Reshaping a nanobody against a plasmid replication-relaxation protein

The target is a Bacillaceae protein involved in plasmid replication-relaxation, or possibly one domain of it.

Target: MEEYLNVYKDGENIYYLNSKGREAVNCLKVRKKTTTIEHYLMRNYLYITLGCPANWRNEIQIINGKDKDKIICRTDALIDNSGAYTIIEVDNEQKMNENIKKIDRYRELIKRKAFGRFASVPKFIWITKTEYRRNELLKASEGLNVTVYLLSDFKNRGK

Starting nanobody: QVQLQESGGGLVQAGGSLRLSCAASERLSSILSVGWFRQGPGKEREFAAAISLLIGNTYYADSVKGRFTISRDNDKNTVYLQMNSLKPDDTAVYYCAARVTLGPFIPGRPSSYDYWGQGTQVTVSS

Backbone model:
């Protein structure tokens, strides 16, 4: 995948799809790609700052329960450190109520011990775009082990 | 501004154990990673071990894998290096280092770390 990314520098490193990445994704989606590209760039900032961990897996779906009790959460990424999970979430332009519903699903998964009977409660790392959105995510995540970064935190740390 | 203080060094016979401590002036929750480096007599400083405090991942140099264990105690703002089966070649000044800056992280690279302790001497006799 590194062959599909370029680094753009305007006072900071910004990673984006190069021409090979755009060809792989289909030309018809170029305008929608701007939003999709930013989502993947935000996730990639976390991946890189965490040391490109070998135990990082993208887009893991967590399923628990049956029928009307069934809960499905798709993570943006999951880090599995021998049952100590870290869940990565990217909030680019999602409606905040959808983020809040997702957090509520995570709370229920924790209550059900869906991450394992002996596993620690997972840690959550979010990246978002504005201070307002960070504050909303923190409010919704009260009591959870959560860190929320702003995209600008990475842009302003080039030194 | 993070100040780091190493302790727990000393003289130990080959085959013995020591536990080094790295006490931080800030809460560990404000630190992204902690690394241990060492510099033996007449040698370049080399990587020994690191822990990502965000995700719990640990990293070890090949020369210490299976013998050294890095861990943390959040309540004491301290990271530990448990050193077992010590060899004379482990003789060095051991430095802890803290990373607080977001950006690319390479655990074994000294430039990934922002703050350094003053070191503690470990001497392993035959």
């Amino acid at each position: 995948m590194e062959e599909y990314l370029n680094v753009y520098k305007d006072g900071e490193n910004i990673y984006y799809l190069n021409s090979k990445g755009r060809e792989a994704v289909n030309c018809l989606k170029v305008r929608k790609k701007t939003t999709t590209i930013e989502h993947y760039l935000m996730r990639n900032y976390l991946y890189i700052t965490l040391g490109c961990p070998a135990n990082w897996r993208n887009e893991i779906q967590i399923i628990n329960g049956k029928d009307k009790d069934k809960i499905i959460c798709r993570t943006d990424a999951l880090i599995d450190n021998s049952g100590a999970y870290t869940i990565i979430e990217v909030d680019n332009e999602q409606k905040m109520n959808e983020n809040i519903k997702k957090i509520d699903r995570y709370r229920e998964l924790i209550k059900r011990k869906a991450f394992g009977r002996f596993a620690s409660v997972p840690k959550f790392i979010w990246i978002t775009k504005t201070e307002y959105r960070r504050n909303e995510l923190l409010k919704a995540s009260e009591g959870l082990n959560v860190t929320v970064y702003l995209l600008s935190d990475f842009k302003n740390r080039g030194k | 501004q993070v100040q780091l203080q190493e302790s727990g060094g000393g003289l130990v016979q080959a085959g013995g154990s020591l536990r080094l401590s790295c006490a931080a002036s800030e809460r560990l929750s404000s630190i992204l990673s902690v690394g241990w480096f060492r510099q033996g007599p007449g040698k370049e400083r080399e990587f020994a071990a690191a822990i990502s405090l965000l995700i719990g991942n640990t990293y070890y140099a090949d020369s210490v894998k299976g013998r050294f264990t890095i861990s943390r105690d959040n309540d004491k703002n301290t990271v530990y290096l448990q050193m077992n089966s010590l060899k004379p070649d482990d003789t060095a000044v051991y430095y802890c280092a803290a990373r607080v800056t977001l950006g690319p992280f390479i655990p074994g690279r000294p430039s990934s770390y922002d703050y350094w302790g003053q070191g503690t001497q470990v001497t392993v006799s035959s």

The nanobody sits on the target through two loops. In CDR2, Leu54 and Ile55 cover a hydrophobic patch around the target's Leu50, beside hydrogen bonds to its Asn55 and Asn81. CDR3 runs along the target's Ile48 and Thr49 and reaches its C-terminal tail. Numbering is sequential along each chain, without an antibody numbering scheme. All structures and binding effects here are computed, not measured. Each variant is built on and compared with the baseline, the best design so far.

We begin with G56D/G103A. The binder's glycines make backbone hydrogen bonds, Gly56 to the target's Asn81 and Gly103 to its Thr49. Here the pair raises predicted binding and becomes the baseline. Asp56 keeps its bond and adds a salt bridge to the target's Lys123. Ala103 loses its bond and only grazes the target, but neighboring Leu102 gains a backbone bond to the target's Lys155. Either replacement could be responsible.

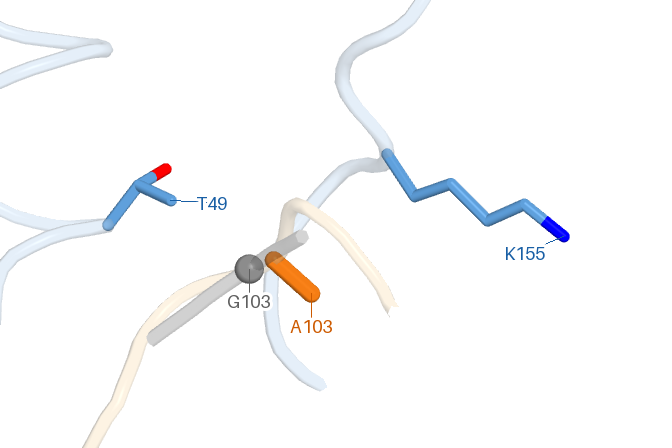
G103A near the target's Thr49 and Lys155, with the old side chain gray, the new one orange and target residues blue. These views use one predicted model apiece and draw its polar contacts as dashes; the text counts only contacts that most of the models share.

S111R replaces a CDR3 serine that has no stable contact. The variant shows essentially unchanged predicted binding, so the baseline stays. Arg111 reaches the target's terminal Lys159, but contact between two flexible, positively charged side chains probably offers little.

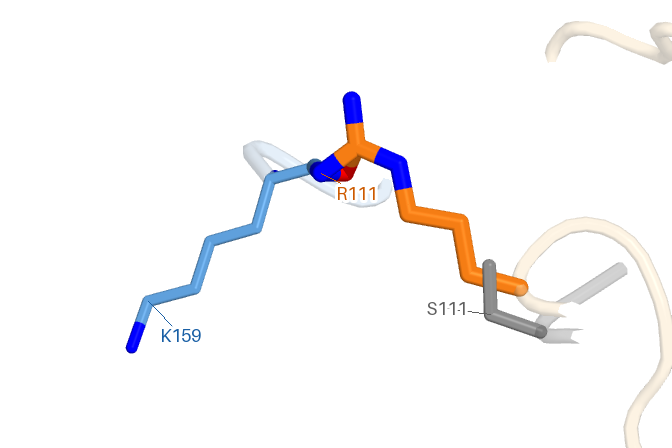
S111R beside the target's Lys159.

S52N/N57I alters CDR2, where Ser52 makes no lasting contact and Asn57 hydrogen bonds to the target's Asn55 and Asn81. Compared with the baseline, the pair produces looser predicted binding and is dropped. Asn52 bonds to the backbone of the target's Leu50 and Ile57 touches its Pro53. These gains may not repay the lost Asn57 bonds, which an isoleucine side chain cannot make.

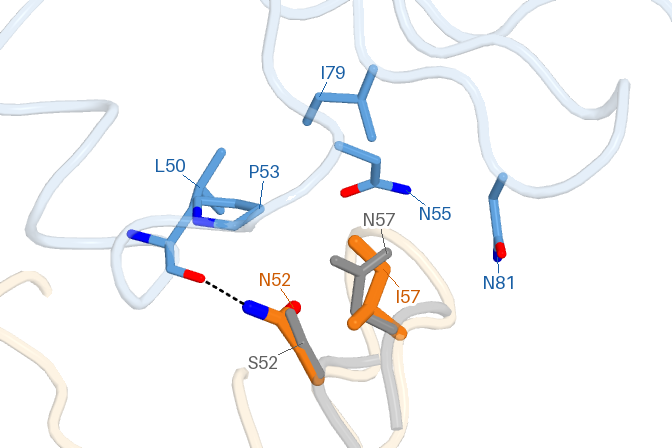
S52N/N57I among the target's Leu50, Pro53, Asn55 and Asn81.

F105W enlarges a CDR3 residue that lies against the target's Gly51 and shares a backbone hydrogen bond with its Ile48. Here the replacement raises predicted binding and is carried forward. Trp105 keeps both contacts and also reaches the target's Leu50. Glycine leaves room for a broad ring, and the indole likely buries more hydrophobic surface.

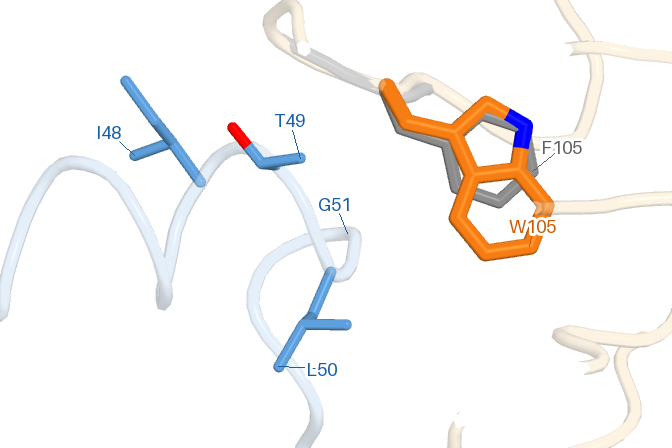
F105W with the target's Ile48, Thr49, Leu50 and Gly51.

I55W/S112Q changes both loops. Ile55 nestles among the target's Leu50, Pro53, Ile79 and Thr86, while Ser112 bonds through its backbone to the target's Arg157. The variant shows much poorer predicted binding and is discarded. It has no reliable modelled placement. Tryptophan may be too bulky for this patch, though Gln112 could contribute.

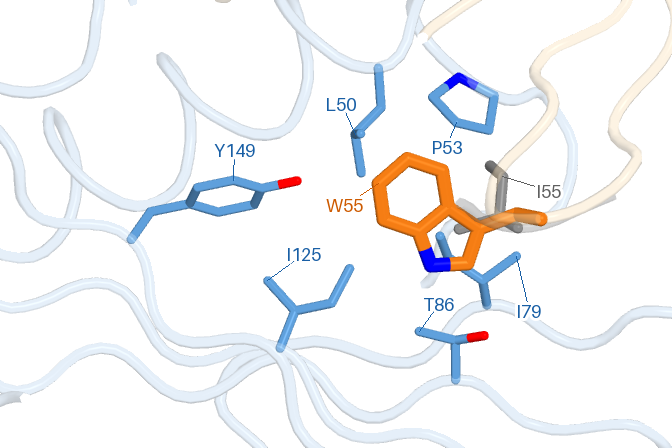
I55W near the target's Leu50, Pro53, Ile79 and Thr86.

L54V/R99S shortens two side chains. Leu54 touches the target's Leu50 and Tyr149, and Arg99 bonds to the backbone of its Thr49. Against the baseline, the pair produces tighter predicted binding and takes its place. Val54 keeps the Leu50 contact and gains a backbone bond to the target's Lys123, while Ser99 bonds to its Arg157. The binder's Pro104 also picks up the target's Tyr8 and Arg157. Smaller residues may let the loops settle, and removing an arginine may suit the positively charged tail.

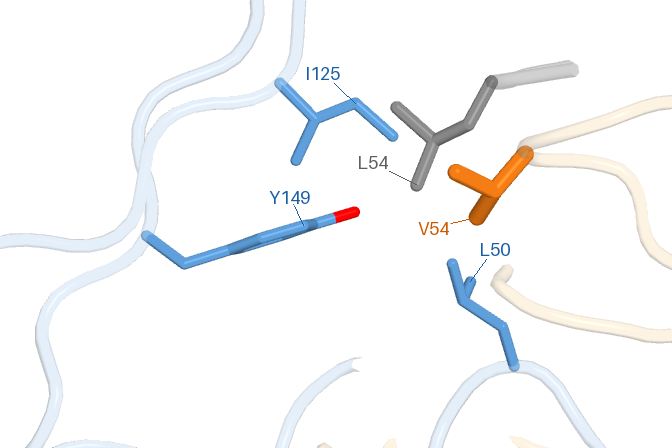
L54V beside the target's Leu50, Ile125 and Tyr149.

S99G removes the serine side chain that now bonds to the target's Arg157. Here predicted binding holds about steady, and Ser99 stays. Gly99 makes no stable contact, and Val54's bond to the target's Lys123 also disappears. Neither bond seems essential, so the previous gain probably came from something else.

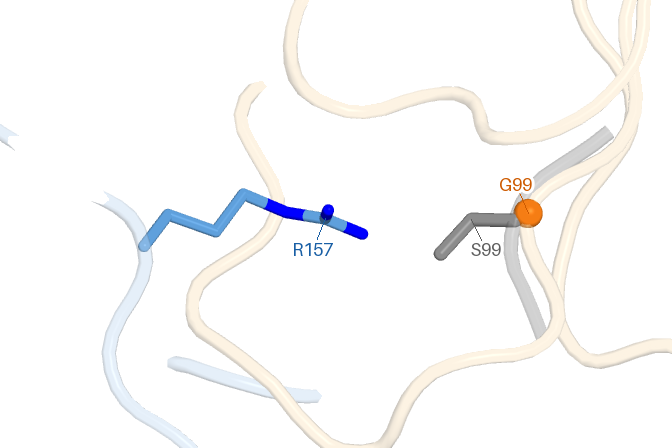
S99G near the target's Arg157.

V54Y/L102V grows one residue and shrinks another. Val54 contacts the target's Leu50 and Lys123, while Leu102 sits among its Thr49, Tyr149, Asp153 and Phe154. The variant shows far poorer predicted binding and is set aside. Tyr54 leaves Leu50 for the target's Ile125 and Thr147, making new hydrogen bonds, and Val102 no longer reaches Thr49. The lost packing may outweigh those bonds, but the two effects cannot be separated.

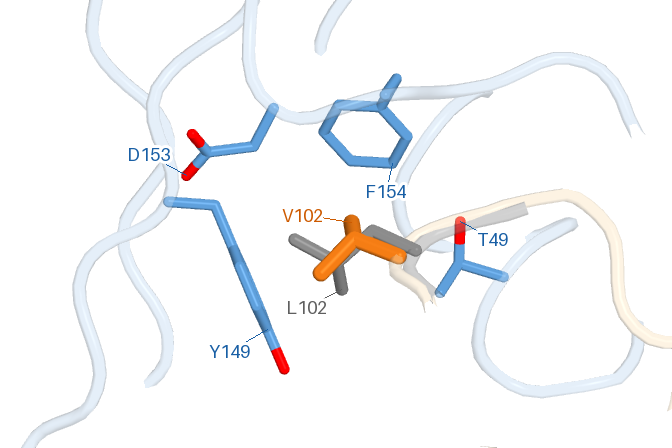
L102V among the target's Thr49, Tyr149, Asp153 and Phe154.

L102F puts a ring in that same pocket, where the leucine also holds a backbone bond to the target's Lys155. Relative to the baseline, it produces looser predicted binding, so leucine remains. Phe102 keeps all the same partners, so the contacts do not explain the drop. The pocket may simply suit leucine's shape.

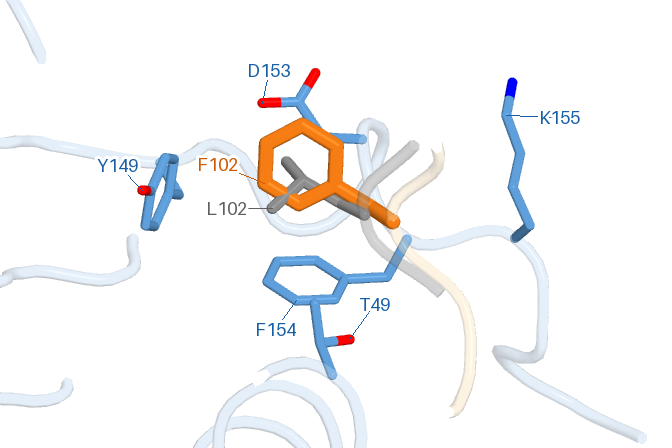
L102F with the target's Thr49, Tyr149, Asp153, Phe154 and Lys155.

N57K/W105F replaces the asparagine bonded to the target's Asn55 and Asn81, along with the tryptophan covering its Leu50 and Gly51. Here the pair sharply lowers predicted binding and is dropped. No dependable binding geometry emerges. Phe105 undoes an earlier gain, and lysine probably cannot reproduce the bonds of a short amide.

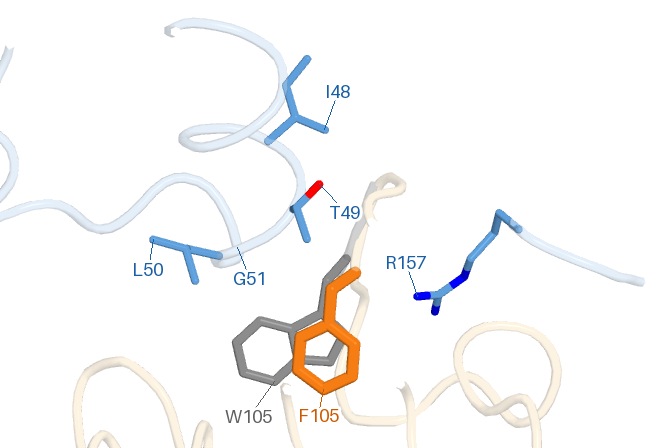
W105F beside the target's Ile48, Leu50 and Gly51.

N57E/A103G changes that asparagine again, together with the alanine now resting against the target's Lys155 and Arg157. The variant shows much poorer predicted binding, and the baseline stands. Glu57 bonds to the target's Asn55 but not Asn81, and the binder's Ile55 loses its Asn81 bond too. Gly103 regains its bond to the target's Thr49 but gives up the tail contacts. A weakened network around Asn81 and a floppier CDR3 are both plausible causes.

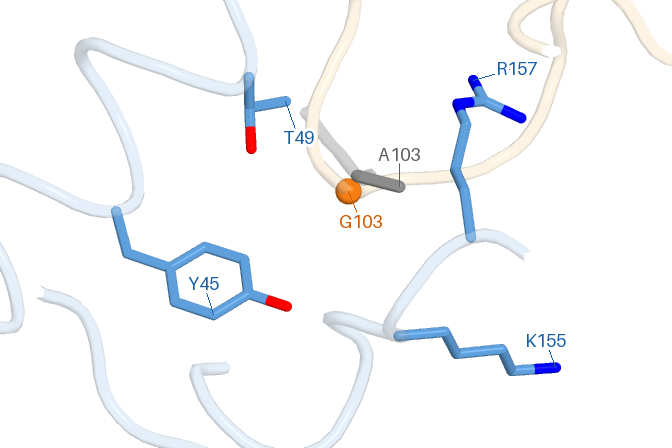
A103G near the target's Thr49, Lys155 and Arg157.

P104L/D114S alters CDR3. Pro104 fits against the target's Tyr8, Tyr16 and Ile48, and Asp114 forms a salt bridge with its Arg157. Compared with the baseline, the pair produces far looser predicted binding and is discarded. The model cannot place this variant with confidence. Losing proline's rigidity, aspartate's charge or both could be the reason.

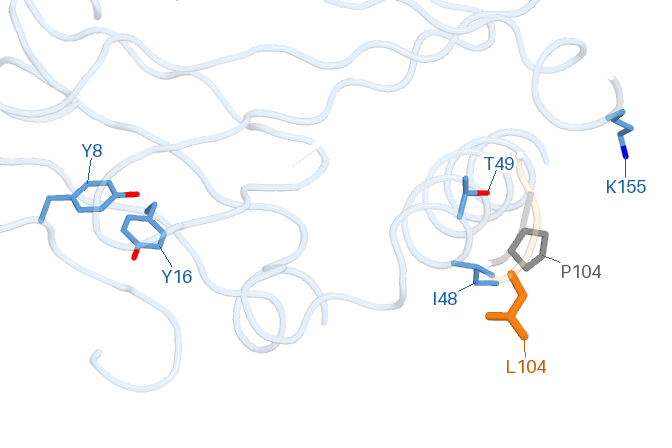
P104L with the target's Tyr8, Tyr16 and Ile48.

S112R replaces the serine whose backbone bonds to the target's Arg157. Here predicted binding stays about level, and the serine is retained. Arg112 only brushes the target's Tyr8 and Arg157, and the binder's Pro104 loses its Arg157 bond. This position appears peripheral enough to tolerate a long side chain.

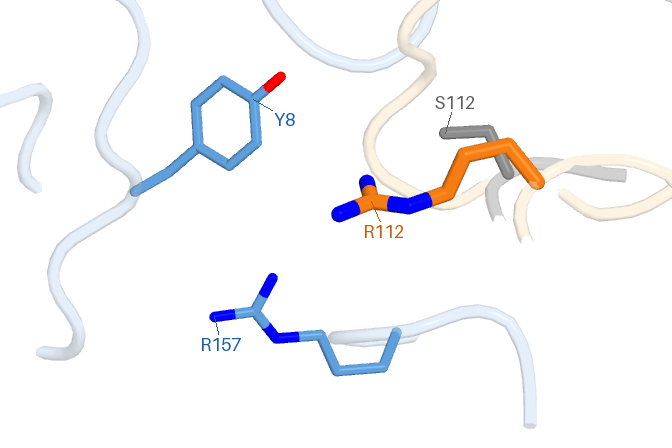
S112R beside the target's Tyr8 and Arg157.

I55Y replaces the isoleucine that touches the target's Leu50, Pro53 and Ile79 and makes a backbone bond to its Asn81. The variant shows much poorer predicted binding and is not kept. Tyr55 retains those contacts and adds a bond to the Leu50 backbone, so the contacts alone give no explanation. As with tryptophan, the ring may be too large.

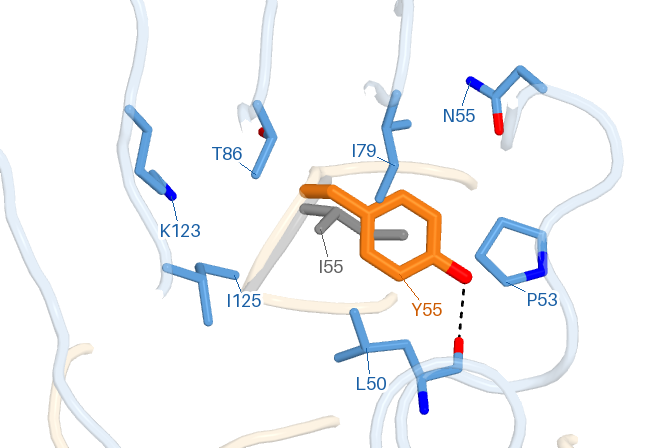
I55Y among the target's Leu50, Pro53 and Ile79.

I55R puts a charge where that isoleucine meets the same hydrophobic residues. Against the baseline, it produces far looser predicted binding and is dropped. No trustworthy placement is found. Arginine is again larger than isoleucine, and burying its charge here is likely costly.

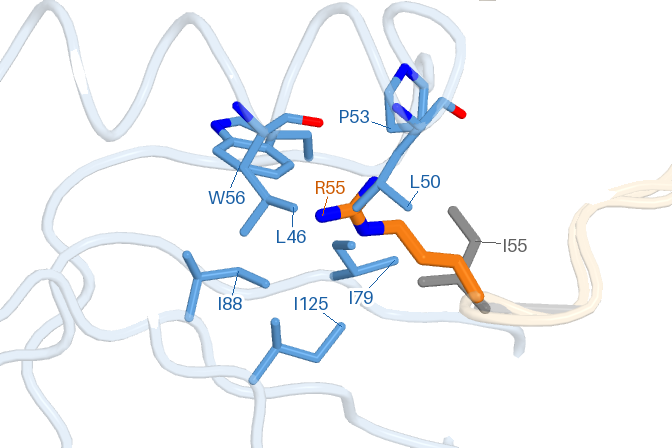
I55R, laid onto the baseline's pose, near the target's Leu50, Pro53 and Ile79.

V54L/A103Y enlarges the valine contacting the target's Leu50 and Lys123 and the alanine against its Lys155 and Arg157. Here the pair lowers predicted binding, leaving the baseline in place. Leu54 regains the target's Tyr149 but loses the Lys123 bond. Tyr103 adds contact with the target's Asn156, while the binder's Ser99 loses its Arg157 bond. Extra bulk at either position may disturb how the loops sit.

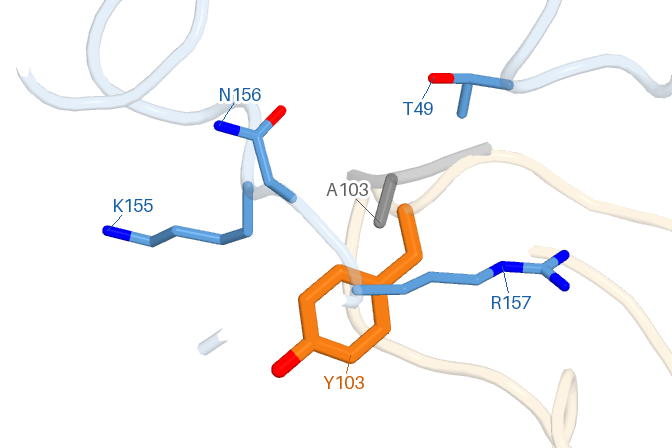
A103Y with the target's Lys155, Asn156 and Arg157.

The best design overall carries L54V/G56D/R99S/G103A/F105W. It is predicted to bind far better than the start, with a confidently modelled interface.

Final nanobody: QVQLQESGGGLVQAGGSLRLSCAASERLSSILSVGWFRQGPGKEREFAAAISLVIDNTYYADSVKGRFTISRDNDKNTVYLQMNSLKPDDTAVYYCAASVTLAPWIPGRPSSYDYWGQGTQVTVSS

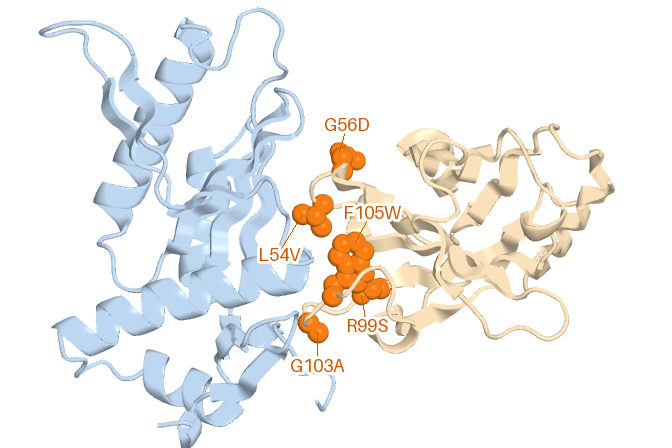
The final complex, with the target pale blue, the binder pale orange and side chains that differ from the start as orange spheres.

The predictions favor three hydrophobic anchors on the binder: Ile55 against the target's Leu50, Pro53 and Ile79, Leu102 against its Tyr149 and Phe154, and the broad ring of Trp105 over its Leu50 and Gly51. Single replacements support each choice, and they argue against an aromatic ring at 55 or 102 and against arginine at 55.

Evidence from paired replacements is less direct. It favors Asn57 for bonding to the target's Asn55 and Asn81, compact Val54 and Ala103, and keeping Pro104 against the target's tyrosines and Asp114 opposite its Arg157. Asp56 belongs to an improving pair, although its salt bridge is absent from the final model. Serine and glycine do about equally well at 99, and arginine at 111 or 112 adds no clear benefit. Overall, the predictions favor side chains sized to each site, and extra contacts alone are no sign of a better design.